# Reshaping a nanobody against CcgAII

CcgAII is a protein from Enterobacterales, and the sequence used here may be just one domain of it. The site spanned helices and loops, mixing tyrosines and cysteines with many acidic side chains.

Target sequence: MCEYHDYEIINKYRNIFSELSKTEQSRCGCVYEMYQRNLSTAIDGYLSELTQEDKRKVIQLARAEFDYISPEEITEAIRQNQEDGYCSHGLDPNCCPLGCGDI

Starting nanobody, 118 residues: QVQLVESGGGLVQAGGSLRLSCAASRSLSDYNVVGWYRQAPGKQRELVADIGRNGVTMYADSVKGRFTIARDNAKNTAYLQMNSLKPEDTAVYYCNARRLVGGAVSLWGQGTQVTVSS

Numbering runs sequentially along each chain rather than by an antibody scheme. All structures, and all verdicts on whether binding rose, fell or held, were computed rather than measured. A script made each candidate by substituting binder residues in the incumbent, the best design so far.

## Candidate 1

In the binder's CDR3 loop, valine 101 went to leucine and serine 106 to aspartate. The originals had only grazed target Ile69 and Gly90, respectively. Compared with the starting design, the pair produced about equivalent predicted binding and was dropped.

Leu101 rested against target Ile69 and Glu73, and Asp106 against target Tyr86, but binder Ala104 lost target Gly90. Gains and losses may have cancelled.

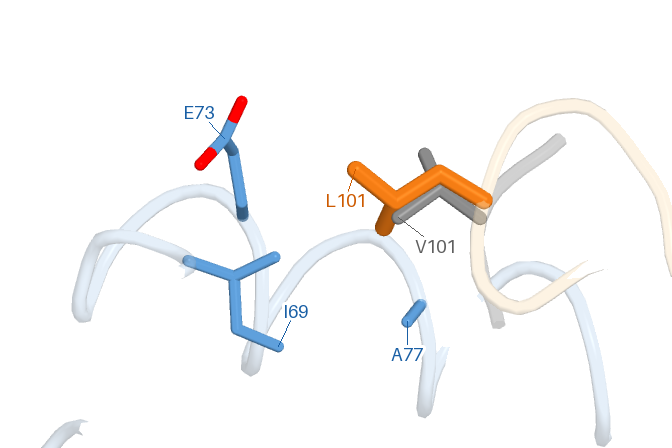
Valine 101 to leucine, with the old side chain gray, the new one orange, and target Ile69, Glu73 and Ala77 blue. Each close-up shows one of several predicted models, with close polar atoms joined by dashes; the text follows the consensus of the predictions, so the two can differ.

## Candidate 2

In CDR2, valine 56 went to isoleucine and methionine 58 to leucine. Both had touched target Gln25, Tyr32 and Tyr35, with the methionine also reaching Cys30. The prediction classed this mutant as affinity-enhancing, making it the incumbent.

The partners stayed the same. Leucine's lower flexibility or isoleucine's extra carbon may have suited the tyrosine patch.

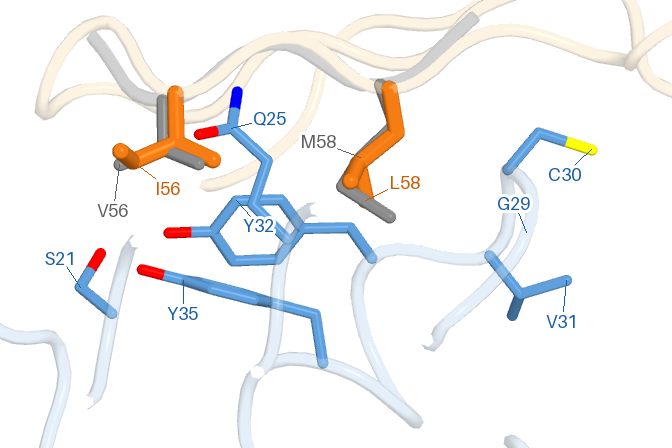
Valine 56 to isoleucine and methionine 58 to leucine, beside target Gln25, Cys30, Tyr32 and Tyr35.

## Candidate 3

Leucine 58 and leucine 100 both changed to arginine. The first had lain against target Gln25, Cys30, Tyr32 and Tyr35, the second against target Tyr32, Glu33, Gln36 and Asp67. Predicted binding moved sharply downward, and the incumbent stayed.

No reliable pose emerged. Even on an acidic target, burying charges in place of hydrocarbon may cost too much.

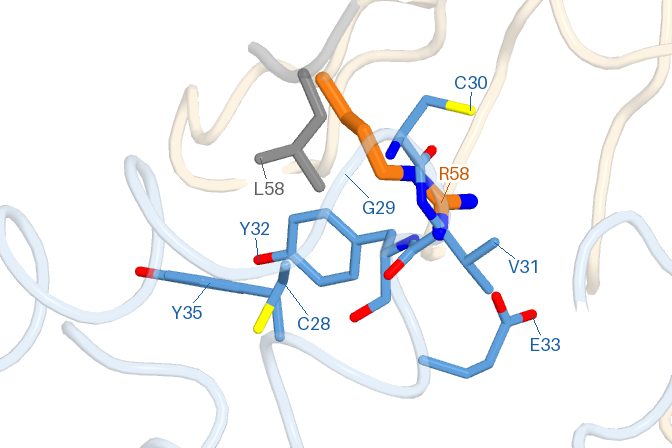
Leucine 58 to arginine, overlaid on the earlier pose near target Cys30, Tyr32 and Tyr35.

## Candidate 4

Asparagine 54, a CDR2 residue hydrogen-bonded to target Tyr32, changed to alanine. Compared with the incumbent, this produced tighter predicted binding and was carried forward.

Ala54 touched target Glu65, the backbones of binder Arg53 and Ala54 hydrogen-bonded to target Asp67, and binder Asn32 bonded to target Gln36. The smaller side chain probably let the loop settle differently, outweighing the lost bonds to target Tyr32 and Gln25.

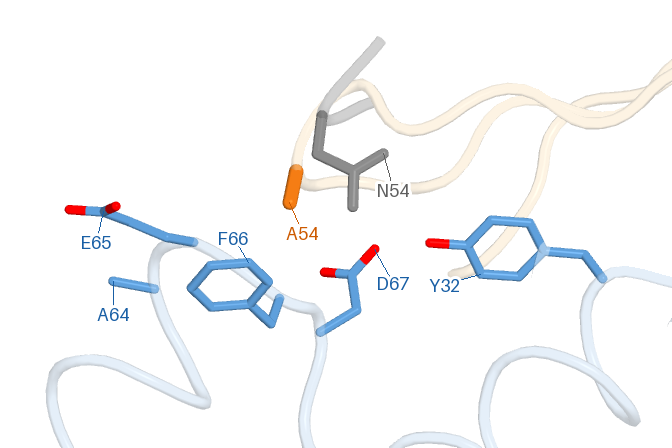
Asparagine 54 to alanine, among target Tyr32, Glu65 and Asp67.

## Candidate 5

Alanine 54 went to isoleucine and leucine 58 to phenylalanine. The alanine had contacted target Glu65 and Asp67, the leucine the tyrosine patch. The mutant was predicted to be strongly affinity-reducing and was discarded.

Ile54 reached target Phe66 but lost the backbone bond to Asp67. Phe58 added target Cys28, while binder Asp50 lost its bond to target Tyr32. The added bulk may have pried these bonds apart.

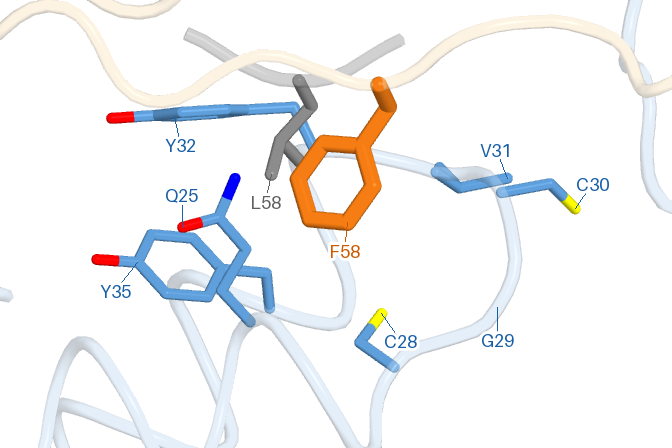
Leucine 58 to phenylalanine, beside target Cys28, Cys30, Tyr32 and Tyr35.

## Candidate 6

Leucine 58, on the tyrosine patch, reverted to methionine, and arginine 98 changed to histidine. That CDR3 arginine had formed a salt bridge with target Glu33 and touched Leu91. The predicted direction for binding was steeply downward, so neither was kept.

The binder could not be placed with confidence. Shorter and mostly uncharged, histidine probably could not sustain the bridge, though the methionine may also have hurt.

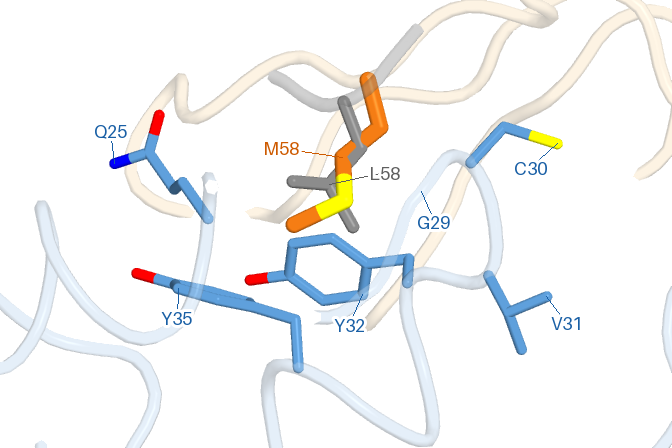
Leucine 58 to methionine, near target Gln25, Cys30, Tyr32 and Tyr35.

## Candidate 7

Threonine 57 went to alanine and valine 101 to leucine. The threonine had skimmed target Gln25, while the valine by now lay against target Glu76 and Gln80. Against the incumbent, the pair gave tighter modelled binding and took its place.

Ala57 remained marginal, and Leu101 met target Glu76 and Ala77. Leucine may have fitted that helix better, but it brought no evident gain in candidate 1's different setting, and neither substitution was tested alone.

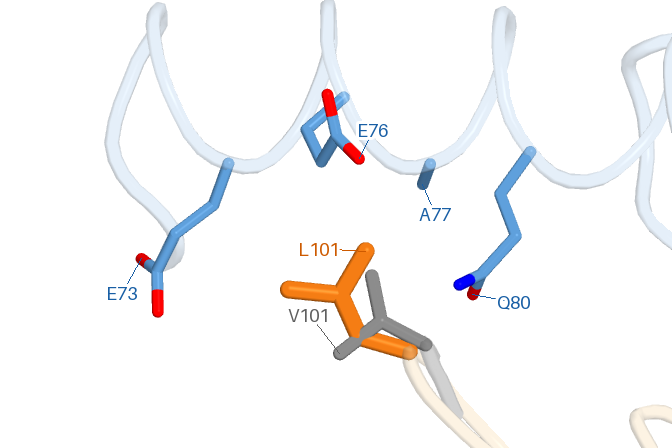
Valine 101 to leucine, alongside target Glu76, Ala77 and Gln80.

## Candidate 8

Leucine 58 changed to threonine and arginine 98 to tyrosine, altering contacts with the target's tyrosine patch and Glu33, respectively. The computed classification was strongly affinity-reducing, and the incumbent held.

No dependable pose was found. Less hydrophobic surface and the loss of a positive charge were both plausible causes.

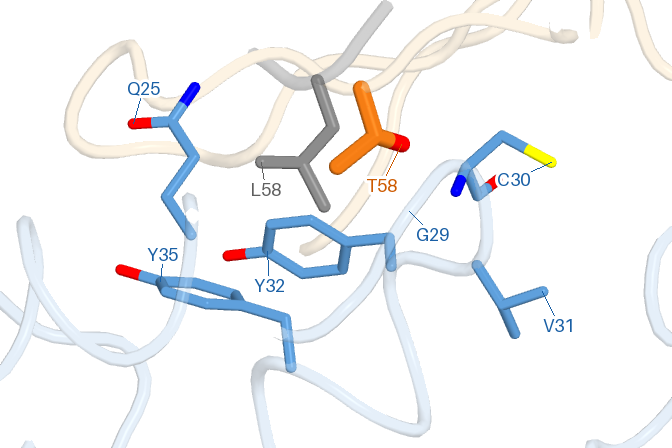
Leucine 58 to threonine, near target Gln25, Cys30, Tyr32 and Tyr35.

## Candidate 9

Valine 33, a CDR1 residue resting on target Tyr32, went to arginine. Alanine 54, beside target Glu65 and Asp67, went to lysine. Predicted binding headed downward, and both were dropped.

Arg33 still touched target Tyr32, and Lys54 bonded to the backbone of target Ala64. Binder Arg53 gained a salt bridge with target Asp67, but the loop's backbone bonds to that aspartate disappeared, possibly a poor trade.

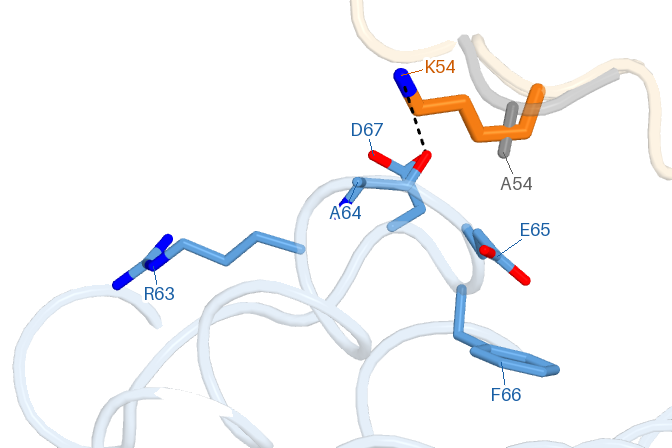
Alanine 54 to lysine, beside target Ala64, Glu65 and Asp67.

## Candidate 10

Isoleucine 56, on target Gln25, Tyr32 and Tyr35, reverted to valine, and serine 106, now on target Tyr86, went to aspartate. Predicted binding was about equivalent to that of the incumbent, which stayed.

Both positions kept their partners. This hinted that candidate 2 owed more to binder Leu58 than to Ile56.

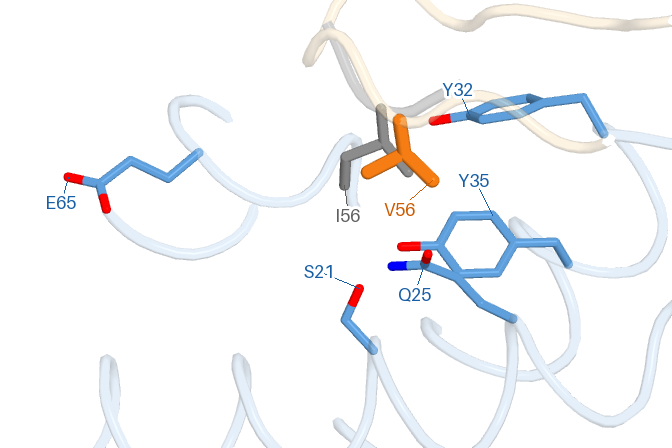
Isoleucine 56 to valine, near target Gln25, Tyr32 and Tyr35.

## Candidate 11

Glycine 52 in CDR2, which had only brushed target Tyr32 and Asp67, changed to tryptophan. The prediction classed it as severely affinity-reducing, and it was set aside.

The pose became uncertain. Glycine probably allowed a close approach or a backbone shape that a large ring could not.

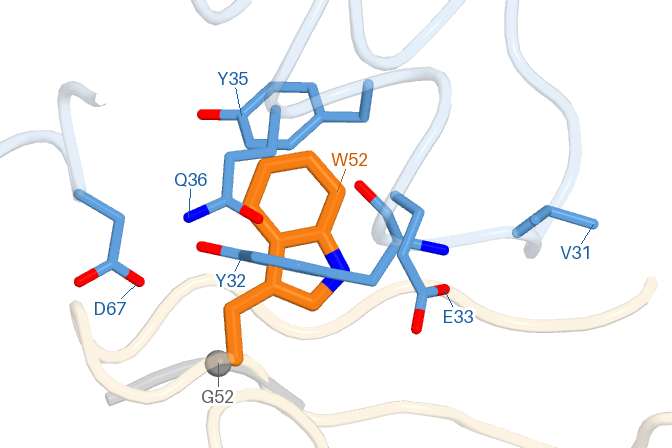
Glycine 52 to tryptophan, overlaid on the earlier pose near target Tyr32, Gln36 and Asp67.

## Candidate 12

Aspartate 50 went to asparagine and alanine 54 to arginine. The aspartate had bonded to the backbone of target Tyr32, near the like-charged Glu33, and the alanine's backbone to target Asp67. The direction of predicted binding was downward, leaving the incumbent in place.

Asn50 and Arg54 bonded instead to the backbones of target Cys30 and Ala64, respectively. Losing the original bonds may have outweighed any relief from repulsion.

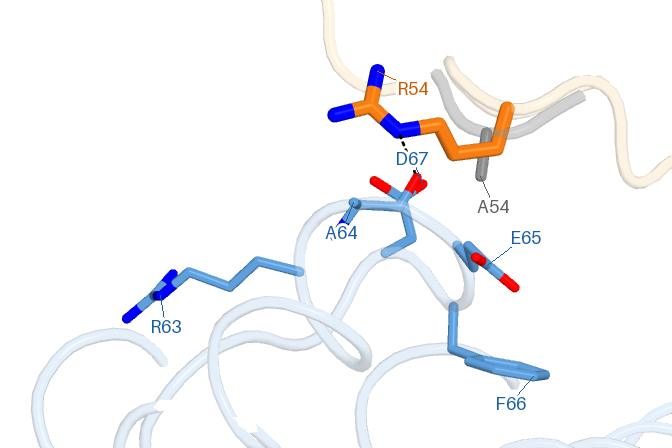
Alanine 54 to arginine, beside target Ala64, Glu65 and Asp67.

## Candidate 13

Alanine 54, against target Glu65 and Asp67, changed to glycine, and leucine 58, on the tyrosine patch, to isoleucine. Compared with the incumbent, the pair produced looser predicted binding and was rejected.

Gly54 kept the backbone bond to target Asp67 but lost alanine's packing, and Ile58 no longer reached target Cys30. Either gap could have mattered.

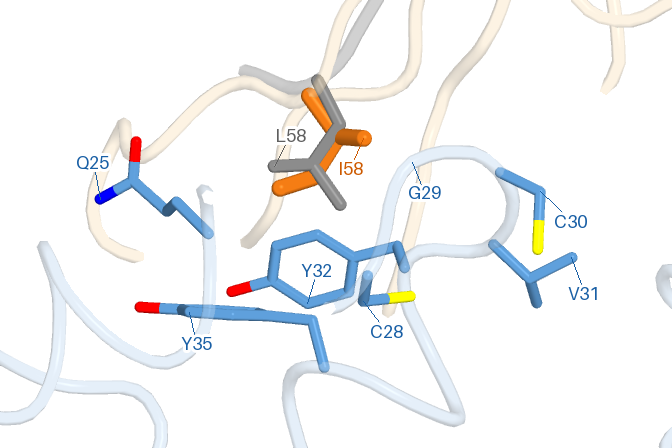
Leucine 58 to isoleucine, near target Gln25, Cys30, Tyr32 and Tyr35.

## Candidate 14

Isoleucine 56, touching target Gln25, Tyr32 and Tyr35, changed to glutamine. This mutant was computed to be roughly affinity-neutral, so isoleucine remained.

Gln56 kept those contacts and added a hydrogen bond to target Gln25. That bond perhaps only repaid the cost of taking an amide out of water.

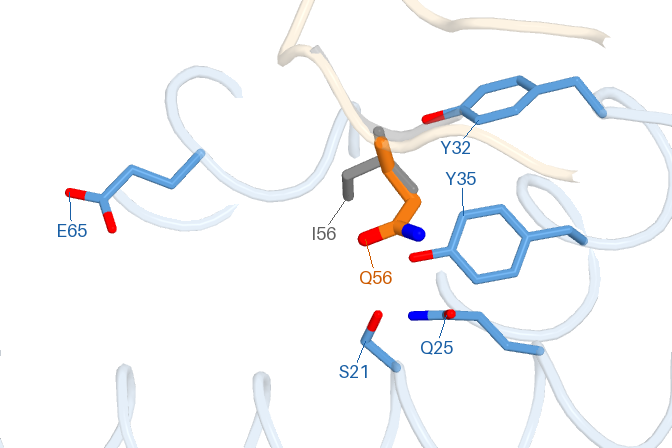
Isoleucine 56 to glutamine, beside target Gln25, Tyr32 and Tyr35.

## Candidate 15

Glycine 52, close to target Tyr32 and Asp67, went to valine, and arginine 98, the partner of target Glu33, to histidine. Predicted binding moved far downward, and the incumbent stood.

No trustworthy pose resulted. Crowding in CDR2 and a missing salt bridge would each fit earlier results, but could not be separated.

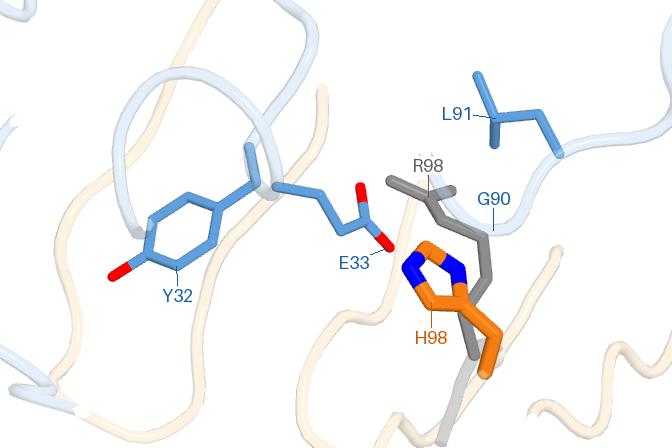
Arginine 98 to histidine, overlaid on the earlier pose near target Glu33 and Leu91.

## Candidate 16

Alanine 57, at the fringe of target Gln25, changed to histidine, and leucine 101, on target Glu76 and Ala77, to tyrosine. Modelled binding was looser than the incumbent's, so neither advanced.

His57 stayed peripheral and Tyr101 added target Gln80, while binder Ile56 lost target Gln25. The larger residues may have shifted the binder, but the contacts offered no clear explanation.

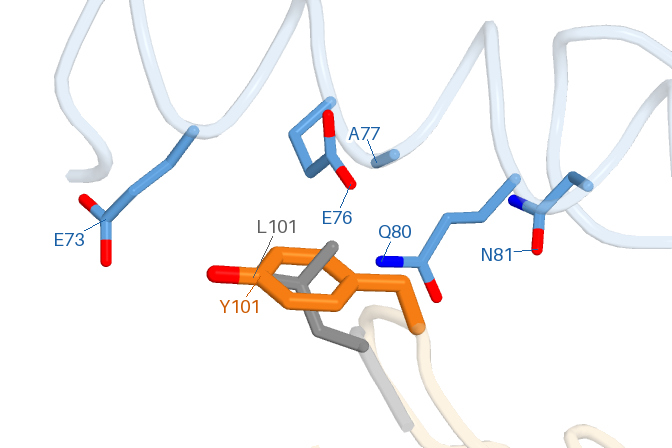
Leucine 101 to tyrosine, alongside target Glu76, Ala77 and Gln80.

## Candidate 17

Arginine 53 went to histidine and alanine 54 to methionine. Both had bonded through their backbones to target Asp67. The mutant's predicted class was strongly affinity-reducing, and it was discarded.

His53 and Met54 scarcely reached the target. Those backbone bonds vanished, as did binder Asn32's bond to target Gln36, suggesting that the loop had been unseated.

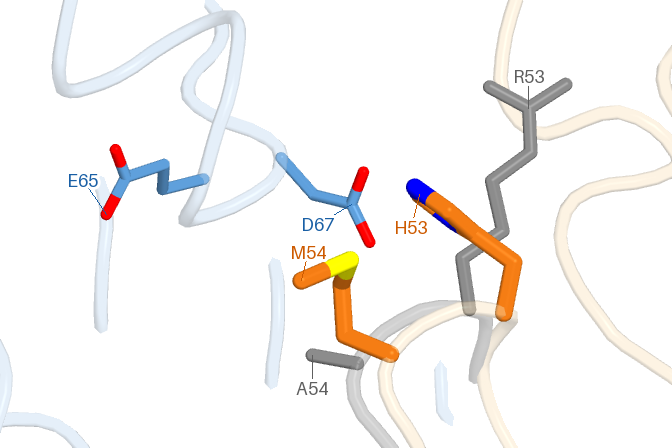
Arginine 53 to histidine and alanine 54 to methionine near target Glu65 and Asp67, with the old binder overlaid on the new pose.

## What the predictions favored

Candidate 7 was the best overall, with a confidently modelled interface and far better predicted binding than the start. It carried asparagine 54 to alanine, valine 56 to isoleucine, threonine 57 to alanine, methionine 58 to leucine and valine 101 to leucine.

Final sequence: QVQLVESGGGLVQAGGSLRLSCAASRSLSDYNVVGWYRQAPGKQRELVADIGRAGIALYADSVKGRFTIARDNAKNTAYLQMNSLKPEDTAVYYCNARRLLGGAVSLWGQGTQVTVSS

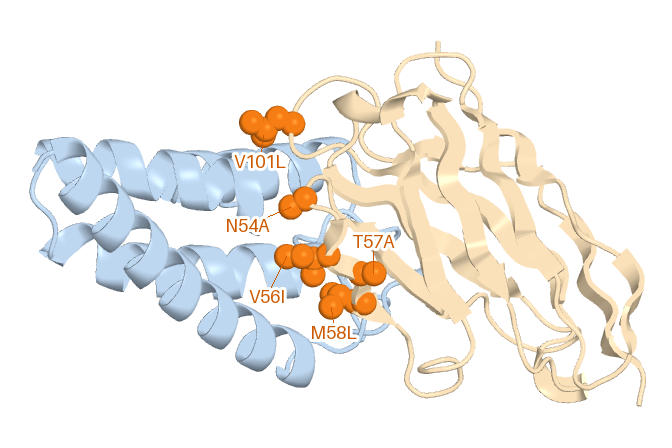
The final complex, with the target pale blue, the binder pale orange and side chains that differ from the start as orange spheres.

The predictions favored a close-fitting CDR2. Binder Leu58 covered the target patch of Cys30, Tyr32 and Tyr35, while position 56 accepted isoleucine, valine or glutamine. Small residues, Gly52 and Ala54, appeared to let the binder's backbone engage target Asp67, and binder Asp50 held the backbone of target Tyr32. In CDR3, the favored arrangement set a positive Arg98 against target Glu33 and an aliphatic Leu101 against target Glu76 and Ala77.

The clearest thing to avoid was bulk at binder position 52. Candidates replacing Ala54, Leu58 or Arg98 also consistently lost predicted affinity, although always with a second substitution present. Despite the target's acidity, every candidate that added arginine or lysine fared worse, so the predictions favored snug packing and preserved backbone hydrogen bonds over extra positive charge.